Client: The target is a SprT-like domain-containing protein from a viral metagenome: MKDPDHYYKSFSKKDLSMRKISSQEDYHFLIEKSSRDFSVYEKNKIINCVSNVESVLKNVNEPWFDGVKACKTPWKFGSVSGKLYEGGLPHTRYDVIILPEYAITNYTDAELSKLILHEKIHVYQKMYPKDIDKYIQYHHFYKKIHRNQVNDARANPDLDEWIYSDSNNQSYMALYKTNSSNITDVTFYPNNSHFYEHPYEKMAYDMEKKLTQ

The starting antibody Fv is: VH: DVQLQESGPSLVKPSQTLSLTCSVTGDSIAGGYWSWIRKFPGNRLEYMGFVAYRGLRAYNPSLKSRISITRDTSKNQYYLDLNSVTTEDTATYYCANADGDYWGQGTLVTVSA VL: DIVLTQSPATLSVTPGNSVSLSCRASQSVGKVLHWYQQKSHESPRLLIKYASTLESGIPSRFSGSGSGTDFTLSINSVETEDFGMYFCQQDLSAIDTFGGGTKLEIK

The predicted pose of the binder on its target:
Amino acid sequence: MKDPDHYYKSFSKKDLSMRKISSQEDYHFLIEKSSRDFSVYEKNKIINCVSNVESVLKNVNEPWFDGVKACKTPWKFGSVSGKLYEGGLPHTRYDVIILPEYAITNYTDAELSKLILHEKIHVYQKMYPKDIDKYIQYHHFYKKIHRNQVNDARANPDLDEWIYSDSNNQSYMALYKTNSSNITDVTFYPNNSHFYEHPYEKMAYDMEKKLTQ
Amino acid sequence: DVQLQESGPSLVKPSQTLSLTCSVTGDSIAGGYWSWIRKFPGNRLEYMGFVAYRGLRAYNPSLKSRISITRDTSKNQYYLDLNSVTTEDTATYYCANADGDYWGQGTLVTVSA
Amino acid sequence: DIVLTQSPATLSVTPGNSVSLSCRASQSVGKVLHWYQQKSHESPRLLIKYASTLESGIPSRFSGSGSGTDFTLSINSVETEDFGMYFCQQDLSAIDTFGGGTKLEIK
């Protein structure tokens, strides 16, 4: 797999160790060993979830988000098993939505639709960065510092490589804990109970709410 | 200093729901993976499932739709619900972090009429 | 699903002797295989992660080896506190599986 979003080429030493690899080249083996094919049942479930997501997104039109354009953007999916590759987390690699096997098999259609919507927002963010600049500006966030200048700042494939701050100069980030052993072992700033580390995540969670009305 | 502690009933009747709580101190459950494991008579261990970061969860297929693992990050607790129990669900139930570094002491749950 | 088969089921040993415990996976788990010890009335205790990495505080007489499908836990010069159950665990799949265990007992 190429690195079209420049994700693993920017890994810090901590990013590598938390993924149990010693080099960027080793990352390819994690992807290959974790990849799986979709069953016919799983493909049908995903198709139904895409339909649900499109029925909601097509009606959303904001200065920073064109729902019709989002639905017309090609839907590409990959699936992985286990917790070795990216902690077993759902994520987006450029224009591909990566779904962990457990989400497909354990979630209801409503739950999986919410997850797929979340990841589709990350596809939109990578495909249409000028629209996202408007979202950042509207919500009074600004790029503060590059992630590589912040000790223990976790790489995240859903995001860009910047640490953002709000109008109160509070920085939004996920930092590896002192004794961390995997990529989920992080503290969220500015508040540990806060569920987003970046305005891109804020946007994805805000859009999830549209599925629940 | 991370500590996990199971709490809940020690006796449950067949067909009822077994509900357990894991209380975590010394670390936040907002990040990480948080698991339930059980040990049957005869020393067999079964991984039941997890709840994790972003509210992600996965369950052992052998438990199918009988199991639910949820969390409350404001209380720093996560929960096990196992529906429609039978005597075959008699086991010692453990909560643990997924890395396996920290385990609760375990709670024996007996399913009996 | 990944099945772990431990052998032997029971291993009797005189303290001071060395032993090896086997774990075989039904399909490759790479190095994502962990070892636990469980003594009577205690919670499982992590000994080795990722086939060969000894956890902090675990005596150096414990060691692990293997990759793919065949894994070994070795105990040099077994001590009386080492008797109990030993389990392997694969953590490659989202739902972990445990081996059936090996009981290490005094001969």

Consultant: All structures and binding outcomes here are computational estimates, and none has been measured.

Client: Numbering sequentially along the heavy chain (HC) and light chain (LC), do HC Y53->F and HC A58->S make this a better binder?

Consultant: No, a worse one by prediction, so both are dropped. In CDR-H2, F53 still touches target L89 but loses contact with F188 and, lacking a hydroxyl, the hydrogen bonds to R154 and E197. S58 meets target Y102 as alanine does. The salt bridge from LC D91 to target K83 also disappears. Neither substitution can be blamed separately.

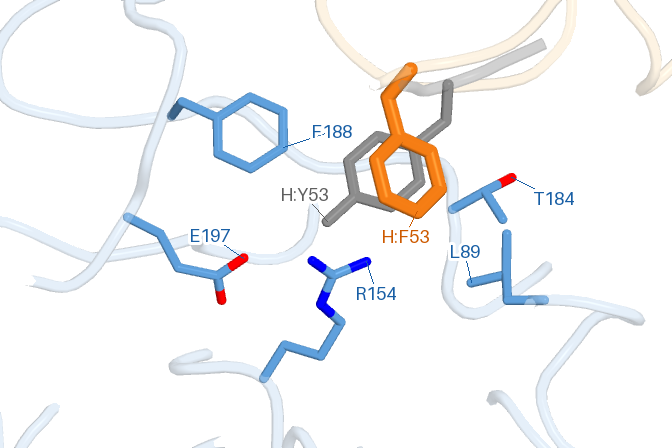
HC Y53->F near target L89, R154, F188 and E197, with the old side chain gray, the new one orange and target residues blue. In every panel, a dashed line is a polar contact in that particular model; the discussion ignores those that don't recur across predictions.

Client: Will HC D99->L let the binder engage the target more strongly?

Consultant: No, about as strongly in the model, and the parent sequence stands. This CDR-H3 aspartate hydrogen-bonds to target S181 and N182 but lies near the negative D185. Leucine only grazes them, so lost bonds and relieved repulsion may cancel.

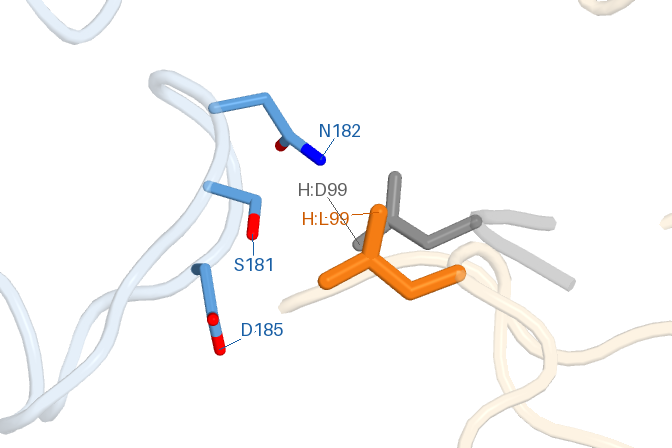
HC D99->L beside target S181, N182 and D185.

Client: Tag the variant with HC Y33->W and HC L56->T as better, worse or a tie.

Consultant: Worse, as predicted, so neither is kept. In CDR-H1, tryptophan retains contact with target K83 and T184 and adds L89, but gives up tyrosine's hydrogen bond to the G87 backbone. In CDR-H2, threonine trades target P90 for Y102. Crowding from the larger ring or the lost nonpolar contact could each be responsible.

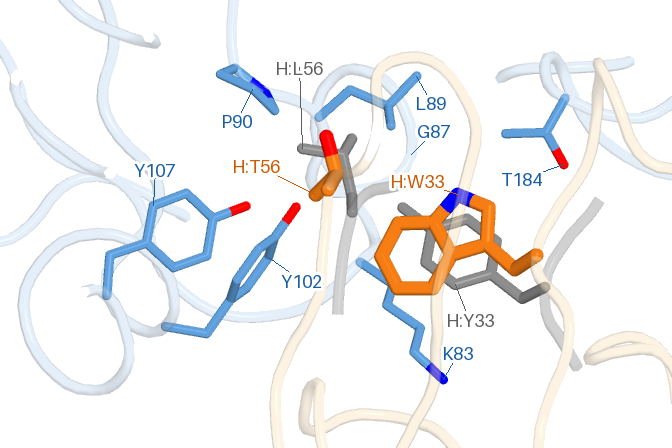
HC Y33->W and HC L56->T among target K83, G87, L89, P90, Y102 and T184.

Client: Does HC Y33->N weaken binding?

Consultant: No, it is predicted to strengthen it, and N33 enters the parent sequence. Asparagine gives up target K83 and G87, and HC F50 loses contact with target Y102. However, the small amide stays against target T184 and now hydrogen-bonds to it, which may outweigh those losses.

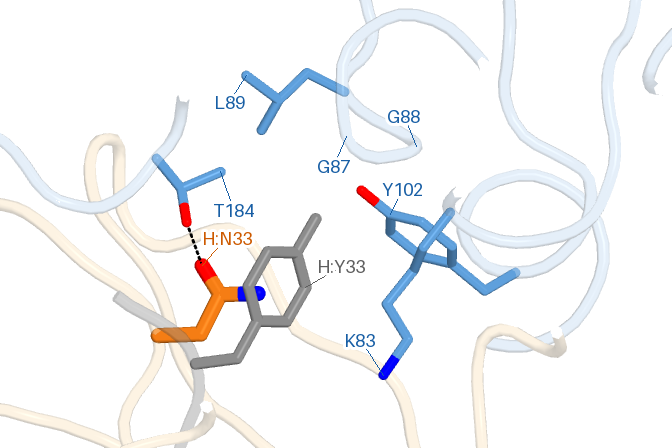
HC Y33->N near target K83, G87 and T184.

Client: After LC L92->I, does the binder bind more or less avidly?

Consultant: Apparently neither; computed binding looks unchanged, so leucine stays. This CDR-L3 position makes a backbone-to-backbone hydrogen bond with target K83. Both isomers preserve it, which probably explains why the branching matters little.

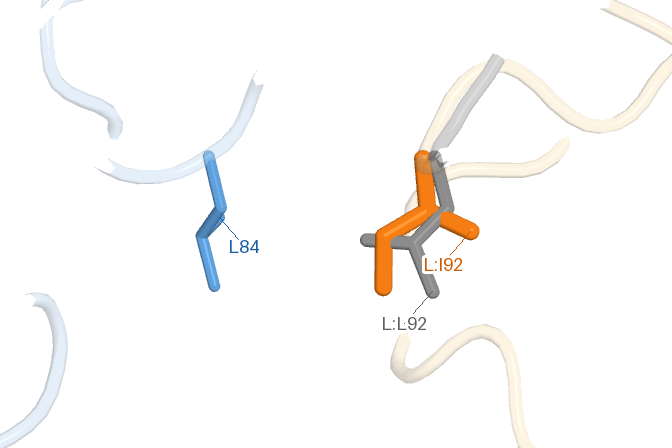
LC L92->I next to target L84.

Client: Do HC D99->N and LC S93->Y make this a better binder?

Consultant: No, a far worse one by prediction, and both are discarded. In the parent sequence, HC D99 bonds to target S181 and N182, while S93 in CDR-L3 skims target G82 and K83. The variant has no reliable modelled placement, so its contacts cannot explain the result. Since leucine is tolerated at HC 99, the bulky tyrosine is a suspect, though only by inference.

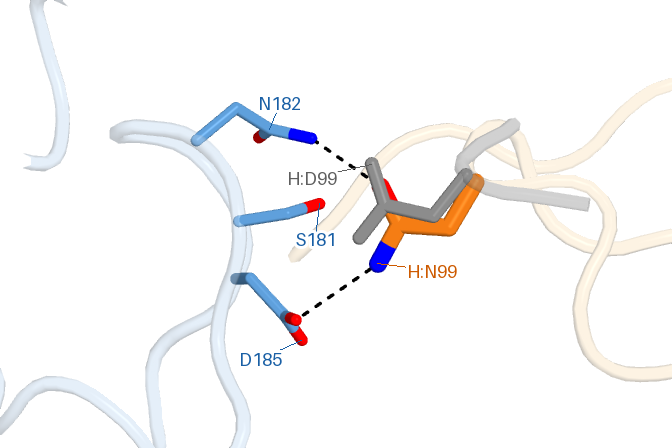
HC D99->N with target S181, N182 and D185.

Client: Will HC G31->D with HC D99->E let the binder engage more strongly?

Consultant: No, it is expected to engage far less strongly, so the parent sequence stands. Again the complex cannot be placed with confidence. G31 in CDR-H1 lies lightly against target K177, T184, V186 and F188, where a charged side chain might not fit. Glutamate might also carry its charge closer to target D185. Both explanations are conjecture.

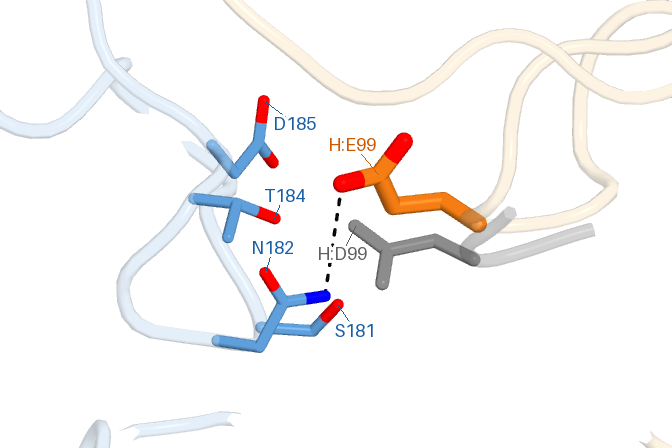
HC D99->E with target S181, N182, T184 and D185.

Client: How would you tag HC R54->Y with HC L56->I: better, worse or a tie?

Consultant: A predicted tie, and neither is adopted. In CDR-H2, arginine forms a salt bridge with target E119, hydrogen-bonds to H118 and the P90 backbone, and rests against Y205. Tyrosine instead lies against target F195 and E201 and bonds to E197. Isoleucine keeps target P90 and adds L89 and Y102. The new contacts seem to compensate for the old.

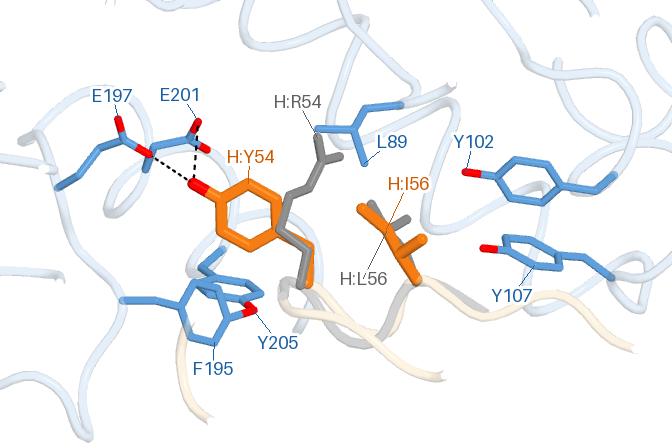
HC R54->Y and HC L56->I among target L89, Y102, F195, E197, E201 and Y205.

Client: Does LC D91->Y weaken binding?

Consultant: Yes, in the model it does, so aspartate stays. This CDR-L3 residue forms a salt bridge with target K83, which tyrosine exchanges for a hydrogen bond to N182. Bonds from HC N33 to target T184 and HC Y53 to target R154 also go. A neutral ring seems a poor substitute for the lysine's acidic partner.

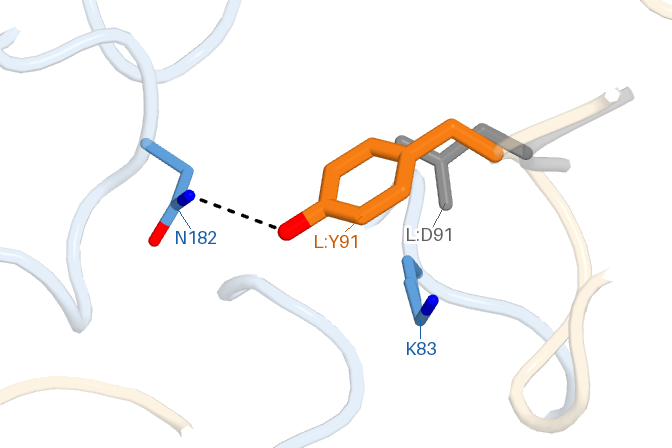
LC D91->Y near target K83 and N182.

Client: After HC A52->L, is binding more or less avid?

Consultant: More avid, the prediction suggests, and L52 joins the parent sequence. Alanine in CDR-H2 makes no consistent contact, whereas leucine reaches target L89, plausibly burying nonpolar surface. HC D99 and LC Y50 also gain hydrogen bonds to the target S181 backbone, although HC N33 loses its bond to target T184 and HC R54 its bond to target P90.

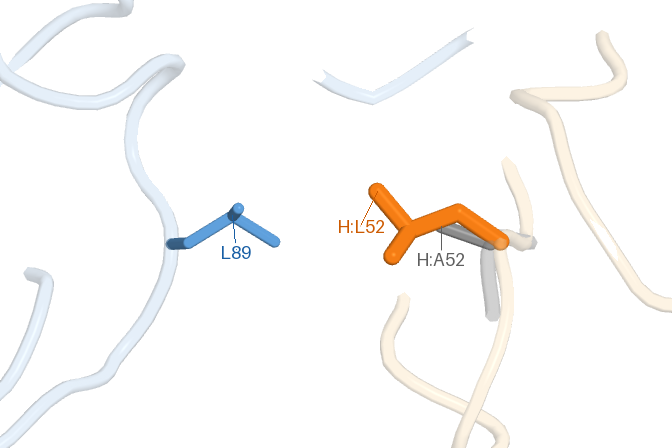
HC A52->L beside target L89.

Client: Does HC Y53->M make this a better binder?

Consultant: No, it is predicted to be no different, and tyrosine stays. Methionine preserves contact with target L89 and F188 while losing T184 and the hydrogen bond to R154. A flexible nonpolar side chain appears sufficient here.

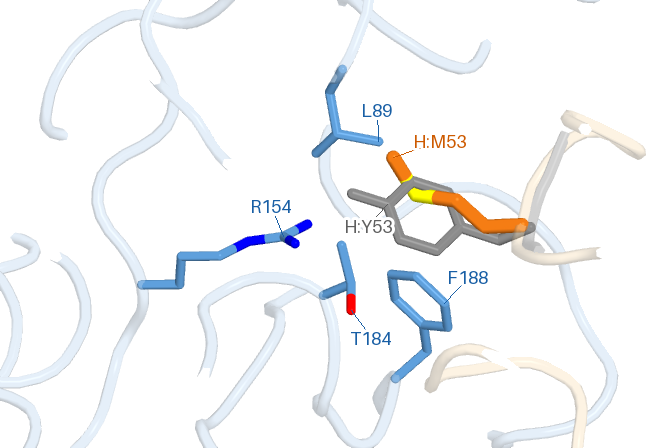
HC Y53->M among target L89, R154, T184 and F188.

Client: Will HC Y53->V let the binder engage more strongly?

Consultant: No, about as strongly in the model, so the parent sequence is unchanged. Of tyrosine's partners, valine retains only target F188. With HC L52 present, neither the ring nor the bond to target R154 seems essential, perhaps because that leucine already covers target L89.

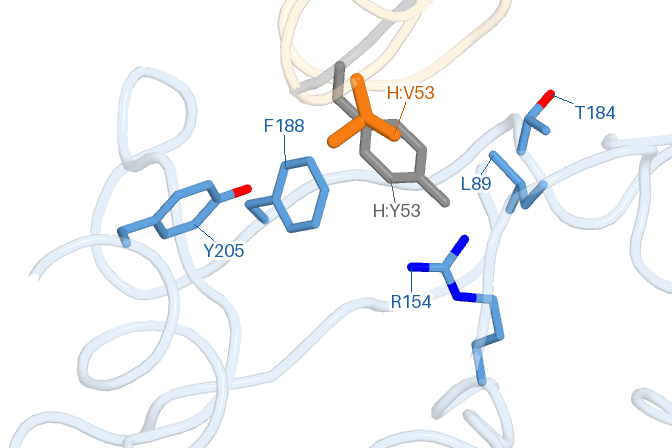
HC Y53->V near target L89, R154, T184 and F188.

Client: Tag HC S28->D with LC D91->E as better, worse or a tie.

Consultant: Worse, by a large predicted margin, and both are dropped. In CDR-H1, aspartate still touches target N192 but loses serine's hydrogen bond to its backbone. Glutamate at LC 91 keeps the charge yet loses the salt bridge to target K83. Side-chain length may therefore matter, though the two effects cannot be separated.

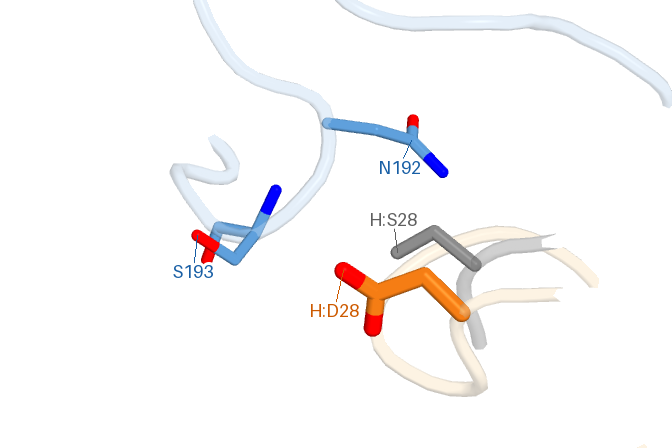
HC S28->D beside target N192 and S193.

Client: Do HC L56->Y and LC S93->N weaken binding?

Consultant: Yes, the predicted loss is large, so neither is kept. Tyrosine extends beyond target P90 to L89 and L115, while nearby HC R54 exchanges its salt bridge with target E119 for one with E201. Asparagine loses the backbone hydrogen bond that LC S93 now makes to target K83. The ring may displace its neighbors, or the light-chain loop may need serine.

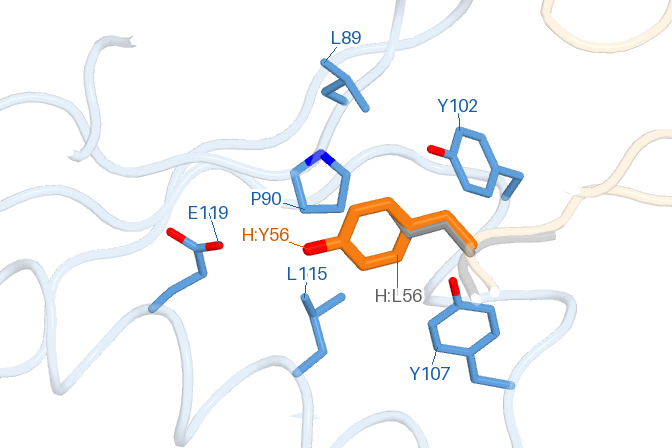
HC L56->Y among target L89, P90, L115 and E119.

Client: After HC W34->Y, does the binder bind more or less avidly?

Consultant: Less avidly, according to the model, so tryptophan stays. It only brushes target K177, and tyrosine makes no lasting contact. Yet HC G32 loses its backbone bond with target T184, and HC D99 its bonds to target S181. Tryptophan probably helps by supporting the shape of CDR-H1.

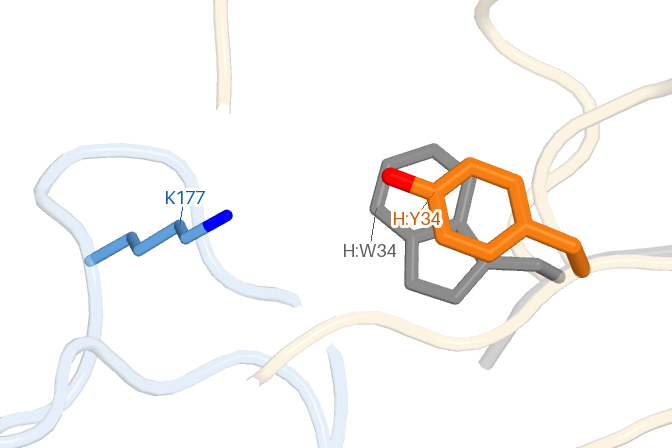
HC W34->Y near target K177.

Client: Do HC N33->Y and HC R57->Y make this a better binder?

Consultant: Yes, they are predicted to, and both enter the parent sequence. N33 by now hardly reaches target T184; tyrosine restores contact with K83 and T184 and the bond to the G87 backbone. In CDR-H2, Y57 keeps arginine's contact and backbone bond with target Y107, and replaces the salt bridge to E111 with a hydrogen bond and close packing. Asparagine is favored at HC 33 before L52 arrives, so the gain could come from Y57, the changed surroundings, or both.

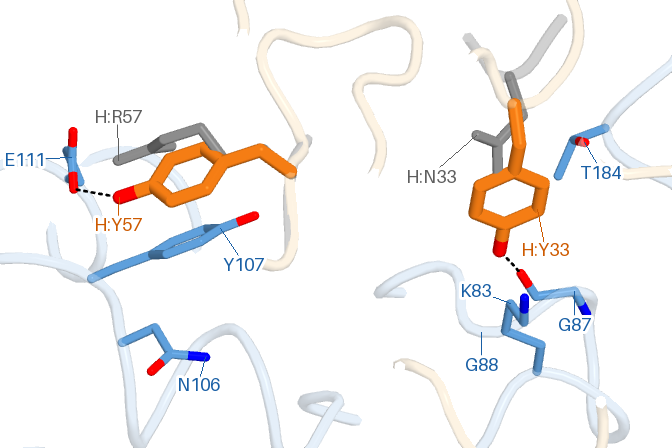
HC R57->Y and HC N33->Y with target K83, G87, Y107, E111 and T184.

Client: Will HC D27->W with LC A94->E let the binder engage more strongly?

Consultant: No, less strongly by prediction, and both are dropped. In CDR-H1, tryptophan touches target K177 and D185 but forfeits the salt bridge to K177. In CDR-L3, glutamate keeps alanine's contact with target Y102 and adds backbone bonds to G82 and Y102, but approaches the negative E101. Either electrostatic cost could outweigh the additions.

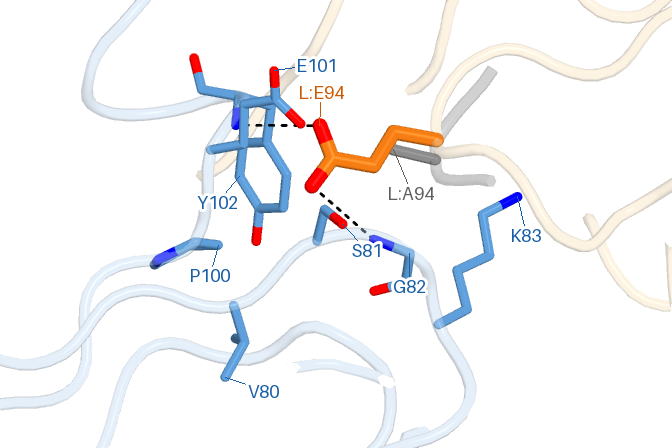
LC A94->E near target G82, E101 and Y102.

Client: Which design comes out best overall?

Consultant: The current parent sequence, predicted to bind far better than the start, with a confidently modelled interface. Since HC 33 returns to tyrosine, its net substitutions are HC A52->L and HC R57->Y: VH: DVQLQESGPSLVKPSQTLSLTCSVTGDSIAGGYWSWIRKFPGNRLEYMGFVLYRGLYAYNPSLKSRISITRDTSKNQYYLDLNSVTTEDTATYYCANADGDYWGQGTLVTVSA VL: DIVLTQSPATLSVTPGNSVSLSCRASQSVGKVLHWYQQKSHESPRLLIKYASTLESGIPSRFSGSGSGTDFTLSINSVETEDFGMYFCQQDLSAIDTFGGGTKLEIK

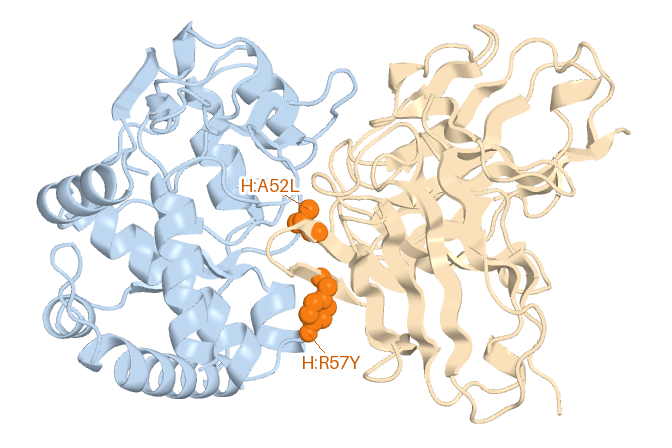
The whole final complex, with the target pale blue, the binder pale orange and side chains that differ from the start as orange spheres.

Client: What does this target want from a binder?

Consultant: The predictions favor nonpolar contact around target L89 and P90, with leucine at HC 52 as the clearest addition and leucine retained at HC 56. HC 53 accepts tyrosine, methionine or valine against target F188 once L52 is present. Tyrosine at HC 57 suits target Y107 and E111, at least together with HC Y33, where the preference for tyrosine or asparagine may depend on the neighbors.

They also favor acidic partners for the target's lysines: LC D91 and D96 for K83, and HC D27 for K177. HC R54 pairs with target E119, although tyrosine with HC I56 does about as well. Backbone bonds from HC G32 to target T184 and LC L92 to target K83 persist in the best design, and HC W34 is worth keeping as likely loop support.

The substitutions to avoid are LC D91->Y and HC W34->Y, each unfavorable alone. With less certainty, because the evidence comes from paired substitutions, the predictions discourage enlarging HC S28, HC G31 or LC S93, placing a ring at HC 56, and bringing an acid close to target E101.